The target is the acyl carrier protein ACP from *Teredinibacter turnerae*, possibly one domain of a longer protein, and the binder is a nanobody (VHH); residues are numbered sequentially along each chain.

Target sequence: MSMHDQLAALIESLLDIDMEELTADSHFKDLPGWDSVNAMRLIAHIETEFAIKLPIKEYLKAETLADVQTLIARAA

Starting binder sequence: QVQLVESGGGLVQVGGSLRLSCVVSGSIGSTYSLGWYRQAPGKRREMVADIDGFDRKFYAGSVKGRFTISRDNAKKTSYLQMNNVKPEDTGVYYCRLDQPKKYWGQGTQVTVSS

Here is the predicted structure of the unmutated complex.
């Protein structure tokens, strides 16, 4: 399972949505239910699921799934 | 096989308190997230509270300051303490476990009456 597939599945679960077309270029602000609470939930669940720590300042600047995938890859 | 069982729902008066419990049974890993969601008639299910594998807690704005999520890892149990309840808190409350598969409980009804 690719990192994109894992991240997309996590996002769909956290937001309780069924999105068929999440891509690396998808913007978080366009996702149903995206807000500051869910932004902080996402990094927490990423750190839990991937057993890593992400730099919070860089994470908060991320606009797309690809931005977050890059951060995950660096922390692995 | 993982199963989630909610309990503690019922009728509560406006301004009152209620404590919900969610017991997880089955084989699960050492780190997992537990959440509480609710659904009122005619509305989407919404997140109420979430606790991650490192005990970080998150709340919907509508319940922050009134509801408290906690967990007892030894008992594999999550709690939702609901204080100062409002009519808008009426709905079915669901427990959810995330590890990597998503598991839902059957839900417990909470009804807030005046």
């Amino acid at each position: 399972m690719s990192m994109h597939d894992q991240l997309a599945a996590l996002i769909e679960s956290l937001l309780d949505i069924d999105m068929e077309e999440l891509t690396a270029d998808s913007h978080f602000k366009d996702l149903p239910g995206w807000d500051s609470v869910n932004a902080m939930r996402l990094i927490a669940h990423i750190e839990t699921e991937f057993a890593i720590k992400l730099p919070i300042k860089e994470y908060l600047k991320a606009e797309t799934l690809a931005d977050v995938q890059t951060l995950i890859a660096r922390a692995a | 096989q993982v199963q989630l069982v909610e309990s503690g729902g019922g009728l509560v008066q406006v301004g009152g308190s209620l404590r919900l419990s969610c017991v997880v049974s089955g084989s699960i890993g050492s780190t997992y997230s537990l959440g509480w969601y609710r659904q009122a008639p005619g509305k989407r299910r919404e997140m109420v509270a979430d606790i991650d594998g490192f005990d970080r807690k998150f709340y919907a704005g509508s319940v922050k300051g009134r509801f408290t999520i906690s967990r007892d890892n030894a008992k594999k149990t999550s709690y939702l303490q609901m204080n100062n309840v409002k009519p808008e808190d009426t709905g079915v409350y669901y427990c959810r476990l995330d590890q990597p598969k998503k598991y839902w409980g059957q839900g417990t009804q909470v009804t807030v009456s005046s």

The structures, the contacts and the verdict on every change below are all computed; none has been measured.

The first step is D98Y, in CDR3 of the binder. The starting design has no reliably modelled placement on the target, so nothing dependable can be said about what Asp98 touches. The mutation is predicted to be helpful, and Y98 becomes part of the reference. The model now settles on a pose in which the binder's Tyr98 lies against Ser13, Leu14 and His45 of the target and hydrogen-bonds to Arg41. A likely reason is that tyrosine offers both a broad aromatic face and a polar group, where aspartate is small and charged.

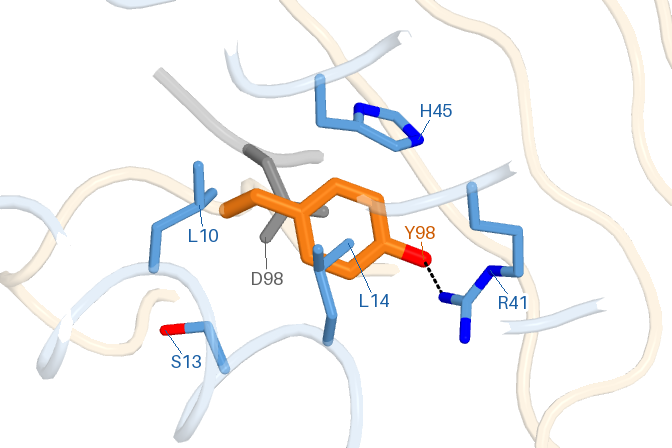
Close-up of D98Y, with the old side chain gray, the new one orange and the target's Leu10, Ser13, Leu14, Arg41 and His45 blue. Throughout, dashed lines are the polar contacts of just the one model drawn; only those that persist from model to model count as bonds in the text.

The next step is G53D, in CDR2. Gly53 has no side chain to offer, but its backbone hydrogen-bonds to the target's Thr48. With aspartate in its place, computed binding goes down by a wide margin, and the reference keeps Gly53. The model no longer finds a dependable pose, so no contacts can be read for Asp53. One plausible cause is charge: Thr48 sits between Glu47 and Glu49 in the target's sequence, an acidic stretch that would not welcome another negative group.

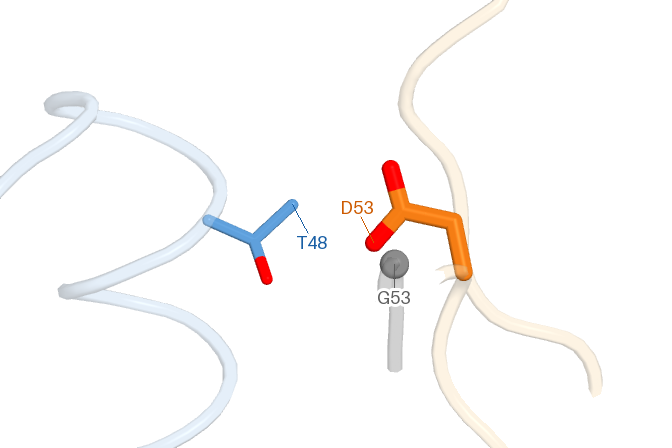
Close-up of G53D beside the target's Thr48.

F54L/F58A changes two phenylalanines of CDR2 together. In the reference, Phe54 rests on the target's Thr48, while Phe58 covers Met40, Arg41 and Ala44. The pair is predicted to be strongly harmful and is not kept. No trustworthy pose remains to show what Leu54 or Ala58 would do. Both mutations remove aromatic surface, and alanine removes most of the side chain, so lost nonpolar contact probably contributes. The step cannot say which position matters more.

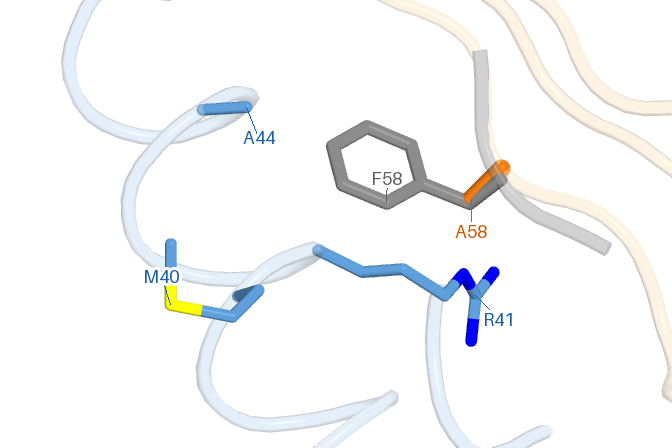
Close-up of F58A, one of the two mutations in this step, with the target's Met40, Arg41 and Ala44.

F58N/Q99Y pairs a CDR2 mutation with one in CDR3. Phe58 makes the contacts just described, to Met40, Arg41 and Ala44; Gln99 only grazes Ser13 and Glu49 of the target. The double mutant scores below the reference, which stays unchanged. In its model, Asn58 keeps only Arg41. Tyr99 reaches Gln6, with a hydrogen bond as well as surface contact, and also lies against Glu49, while the binder's Ser33 gains hydrogen bonds to Glu49 through both backbone and side chain. The new contacts evidently do not make up the difference. Small, polar asparagine is a poor substitute for phenylalanine beside Met40 and Ala44, though the two mutations are not separated here.

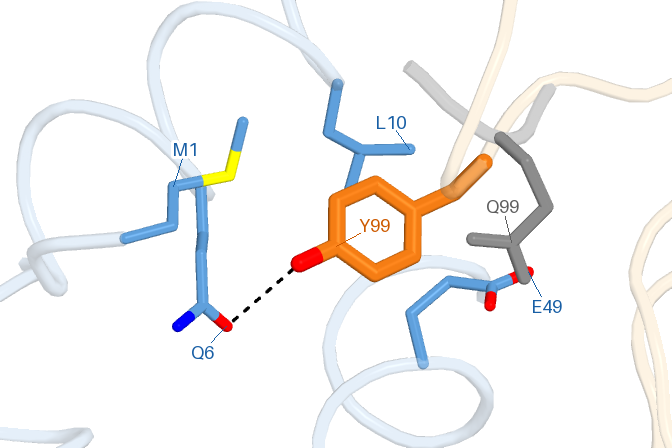
Close-up of Q99Y, one of the two mutations in this step, with the target's Met1, Gln6, Leu10 and Glu49.

R56F, again in CDR2, replaces an arginine that touches the target's Ala44 and forms a salt bridge with Glu47. Predicted binding is much weaker, and Arg56 stays. The model gives no firm placement for the variant. Phenylalanine could still offer nonpolar surface to Ala44, but it cannot answer the negative charge of Glu47, which is the likeliest weakness.

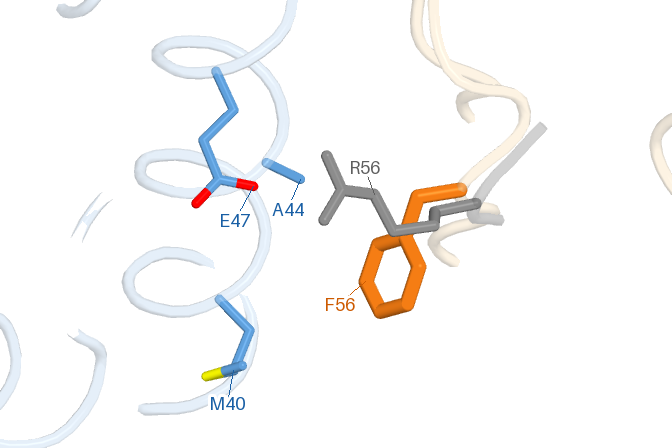
Close-up of R56F, with the variant laid onto the earlier design's pose, near the target's Met40, Ala44 and Glu47.

D52W places the largest natural side chain in CDR2 where a small acidic one had been. Asp52 rests against the target's Ala44. The mutation is predicted to be very harmful and is dropped, again without a pose that can be relied on. Size is the simplest explanation: tryptophan may need more room than this part of the interface allows.

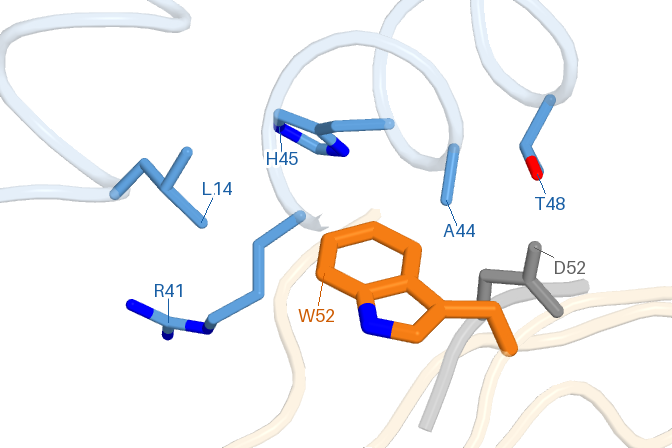
Close-up of D52W, with the target's Leu14, Arg41, Ala44, His45 and Thr48.

T31E/D50S joins a mutation in CDR1 to one in CDR2. Thr31 makes only slight contact with the target's Thr48. Asp50 does far more: it lies along Arg41, forms a salt bridge with it, and hydrogen-bonds to His45. The pair scores far below the reference, which is retained, and neither new residue has contacts that can be trusted. Serine is polar but uncharged, so the loss of the ionic partner for Arg41 is a reasonable suspect. Glu31, which brings a negative charge towards an acidic stretch, may also contribute.

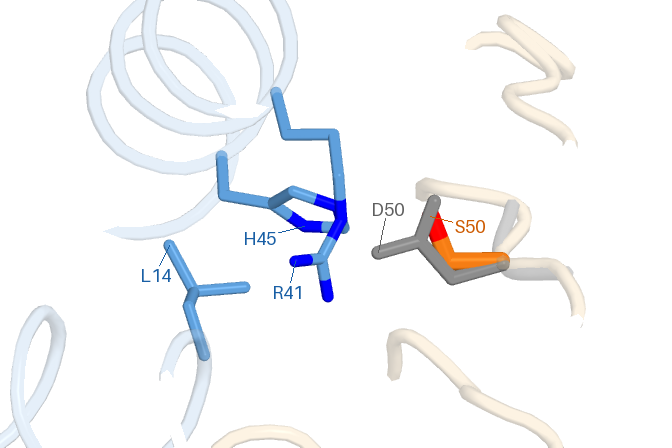
Close-up of D50S, one of the two mutations in this step, with the variant laid onto the earlier design's pose near the target's Leu14, Arg41 and His45.

F54N/R96W combines CDR2 with CDR3. Phe54 rests on the target's Thr48; Arg96 lies against Ser13 and hydrogen-bonds to both its backbone and its side chain. Together the mutations are predicted to boost binding greatly, and N54 and W96 both enter the reference. Asn54 now only brushes Thr48, while Trp96 keeps a hydrogen bond to Ser13 and adds contact with Leu14. The framework also engages: the binder's Arg44 hydrogen-bonds to the backbone of Leu15 and touches Pro32, and its Arg45 lies against Asp16. In exchange, Ser33 loses His45, Asp52 loses Ala44, and Gly53 loses its backbone hydrogen bond to Thr48. Tryptophan's broad aromatic surface suits Leu14, which may help explain the gain, but the two mutations were not tested apart.

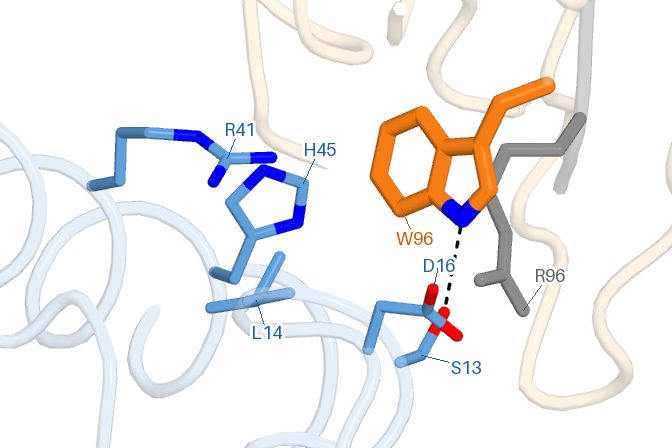
Close-up of R96W, one of the two mutations in this step, with the target's Ser13, Leu14, Asp16, Arg41 and His45.

D50L/Y98M takes polar groups away from CDR2 and CDR3. Asp50 still holds the target's Arg41 by a salt bridge and hydrogen-bonds to His45. In the current pose, Tyr98 lies on Leu10 and Ser13 and hydrogen-bonds to Glu49. The double mutant is predicted to bind far more weakly, so both original residues remain. Its model offers no reliable contacts. Leucine and methionine have nonpolar bulk but cannot replace either the charge facing Arg41 or the hydrogen bond to Glu49, a likely shared fault.

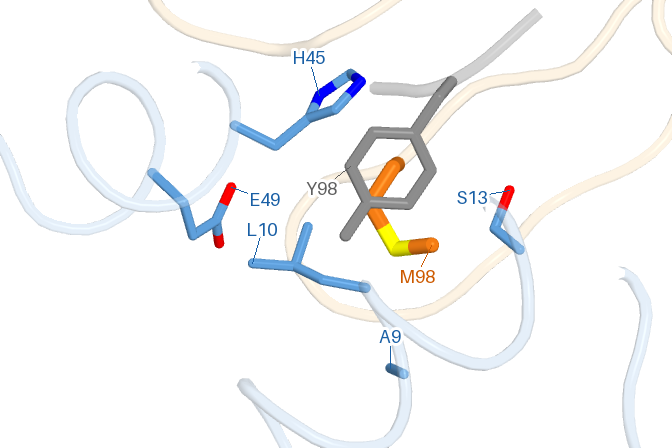
Close-up of Y98M, one of the two mutations in this step, with the target's Ala9, Leu10, Ser13, His45 and Glu49.

Y98R tests the same CDR3 position alone. Tyr98 has the contacts just given, to Leu10, Ser13 and Glu49. The mutation is predicted to be harmless: it scores level with the reference, which keeps tyrosine. Arg98 still touches Leu10, hydrogen-bonds to Ser13 and to the backbone of Ala9, and forms a salt bridge with Glu49. Elsewhere, the binder's Arg44 exchanges its hydrogen bond to the Leu15 backbone for a salt bridge with Asp16, Ser33 and Asp50 gain contact with His45, and Tyr37 loses hydrogen bonds to Arg41 and to the backbone of Leu14. Arginine is long and positively charged, so it can plausibly offset the lost aromatic ring by pairing with Glu49.

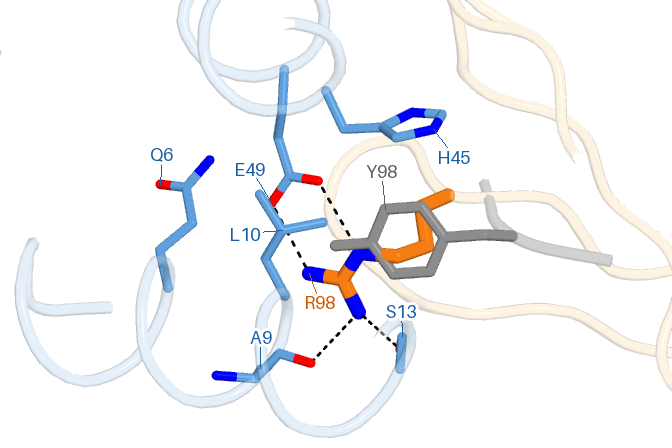
Close-up of Y98R, with the target's Gln6, Ala9, Leu10, Ser13, His45 and Glu49.

I28V/D52V makes two substitutions to valine, in CDR1 and CDR2. Ile28 has no lasting contact with the target, and Asp52 only skims Ala44 and His45. Predicted binding is stronger, and the reference takes on V28 and V52. Val28 still has no lasting contact, whereas Val52 sits firmly against Ala44 and His45, and the binder's Trp96 also comes to rest on His45. A compact nonpolar side chain suits Ala44 better than a charged one, so the contacts point towards position 52, although neither mutation was tested alone.

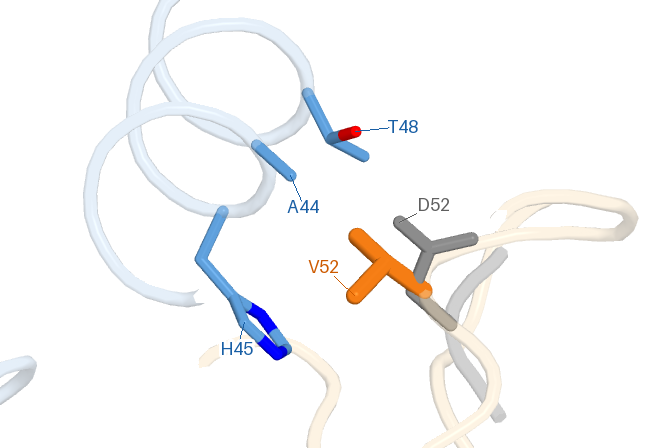
Close-up of D52V, one of the two mutations in this step, with the target's Ala44, His45 and Thr48.

S33A/F58G trims side chains in CDR1 and CDR2. Ser33 has a marginal contact with the target's His45, while Phe58 covers Met40, Arg41 and Ala44. The pair is predicted to diminish binding, and the reference is left as it was. The binder also adopts a different pose, in which Ala33 has no lasting contact and Gly58 merely grazes Ser13 and Arg41. Glycine has no side chain with which to cover Met40 and Ala44, which probably matters, though the shifted pose makes a residue-by-residue comparison uncertain.

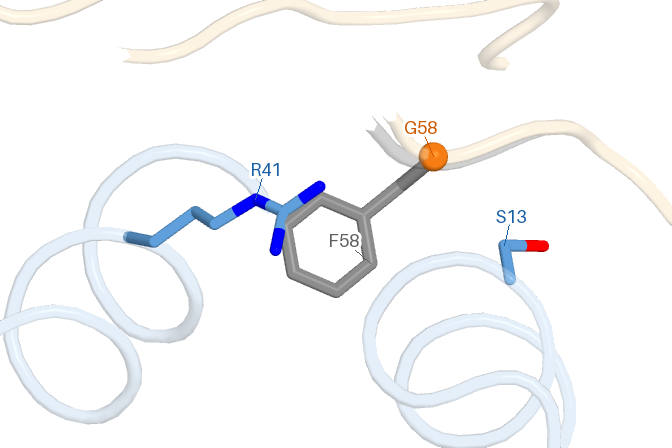
Close-up of F58G, one of the two mutations in this step, with the old binder laid onto the new pose near the target's Ser13 and Arg41.

F58L/Y98S alters CDR2 and CDR3 together. Phe58 covers Met40, Arg41 and Ala44; Tyr98 touches Leu10 and Ser13 and hydrogen-bonds to Glu49. Computed binding goes down sharply, and neither mutation is adopted. Leu58 keeps Met40 and Arg41 but not Ala44, and Ser98 keeps only the hydrogen bond to Glu49. The binder's Met47 gains Val37, while its Tyr37 loses Leu14 and a hydrogen bond to the Ser13 backbone. Both new side chains are smaller than the old ones, so reduced coverage is a fair inference, with the share of each unknown.

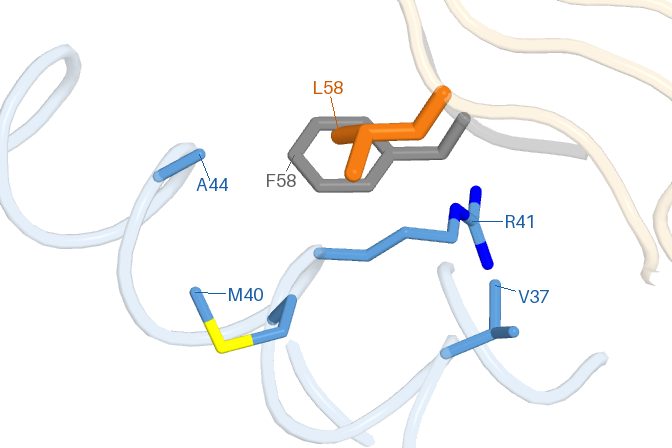
Close-up of F58L, one of the two mutations in this step, with the target's Val37, Met40, Arg41 and Ala44.

V52F enlarges the nonpolar residue at CDR2 position 52, where Val52 rests on Ala44 and His45. The larger side chain scores below the reference, and valine stays. Phe52 holds both of those contacts and adds Thr48, and the binder's Tyr98 gains His45. Against this, Tyr37 loses Leu14, Asp50 loses its hydrogen bond to His45, and Phe58 loses Ala44. The extra bulk probably improves local contact at the expense of its neighbours.

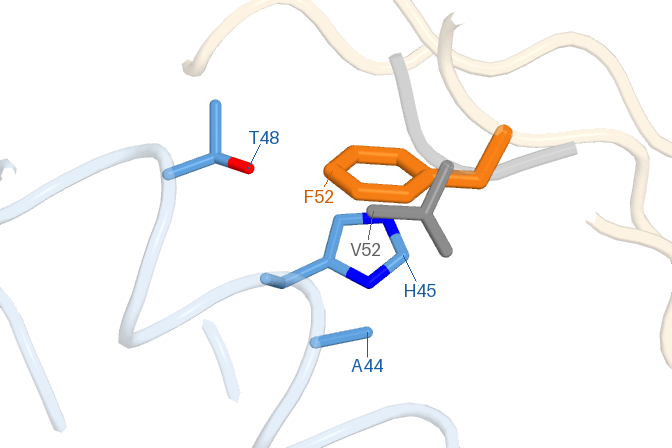
Close-up of V52F, with the target's Ala44, His45 and Thr48.

P100S, in CDR3, replaces a proline that lies against the target's Glu49. The change is predicted to be neutral, and the reference keeps Pro100. Ser100 makes a backbone hydrogen bond to Glu49, while the neighbouring Tyr98 touches that residue but no longer hydrogen-bonds to it. One polar contact appears as another disappears, which fits the even result.

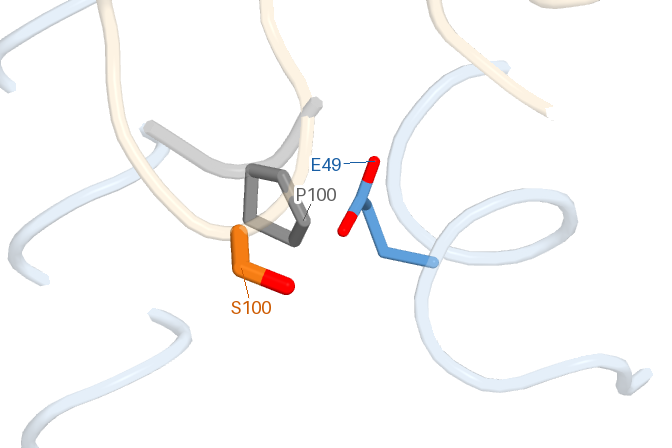
Close-up of P100S beside the target's Glu49.

Y59N, at the edge of CDR2, replaces a tyrosine that has only a faint contact with the target's Val37. Predicted binding is essentially unchanged, and Tyr59 is retained. Asn59 has the same faint contact, so a residue this peripheral probably has little influence on the interface.

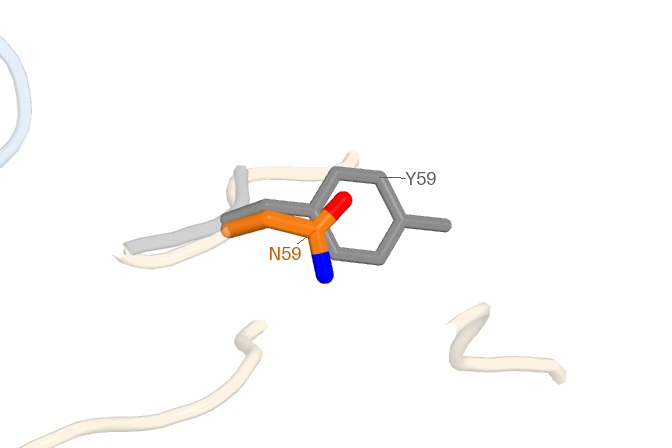
Close-up of Y59N, with no target residue near enough to be drawn.

The best design overall is therefore the reference reached with I28V/D52V, which also carries D98Y and F54N/R96W. It is predicted to bind far better than the starting design, with a confidently modelled interface.

Final binder sequence: QVQLVESGGGLVQVGGSLRLSCVVSGSVGSTYSLGWYRQAPGKRREMVADIVGNDRKFYAGSVKGRFTISRDNAKKTSYLQMNNVKPEDTGVYYCWLYQPKKYWGQGTQVTVSS

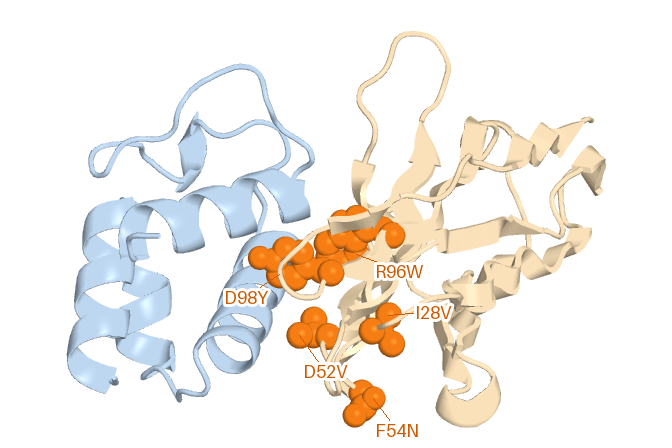
The whole final complex, with the target pale blue, the binder pale orange and the side chains that differ from the start shown as orange spheres.

For this target, the predictions favor a binder that matches a mixed surface: nonpolar patches around Leu10, Leu14, Met40 and Ala44, set among charged residues. At position 58, phenylalanine covers Met40, Arg41 and Ala44. Alanine, asparagine, glycine and leucine all appeared in weaker designs, though always with a second mutation. Position 52 favors a compact nonpolar side chain; valine arrived in an improved pair, while phenylalanine and tryptophan, each tested alone, were predicted to be worse.

Charge needs equal care. Aspartate at position 50 pairs with Arg41, and both designs that lost it fell far behind, again alongside other changes. Arg45 forms a salt bridge with Asp16 in the final model. Arg56 looked important beside Glu47 in the early reference, but it has no listed contact in the final interface, so its present role is less certain. The same caution applies to Gly53, where aspartate was strongly disfavored before the pose gained its later contacts.

In CDR3, position 98 wants a side chain with both reach and a polar end: tyrosine and arginine score alike, aspartate scored below tyrosine, and serine and methionine appeared only in much weaker pairs. Tryptophan at 96 contacts Ser13, Leu14 and His45, but its benefit was never separated from that of Asn54. Positions 59 and 100 tolerated the single changes tried, which leaves them freer for other design needs. Above all, the predictions advise against removing the charge that faces Arg41, stripping aromatic cover from Met40 and Ala44, or crowding position 52.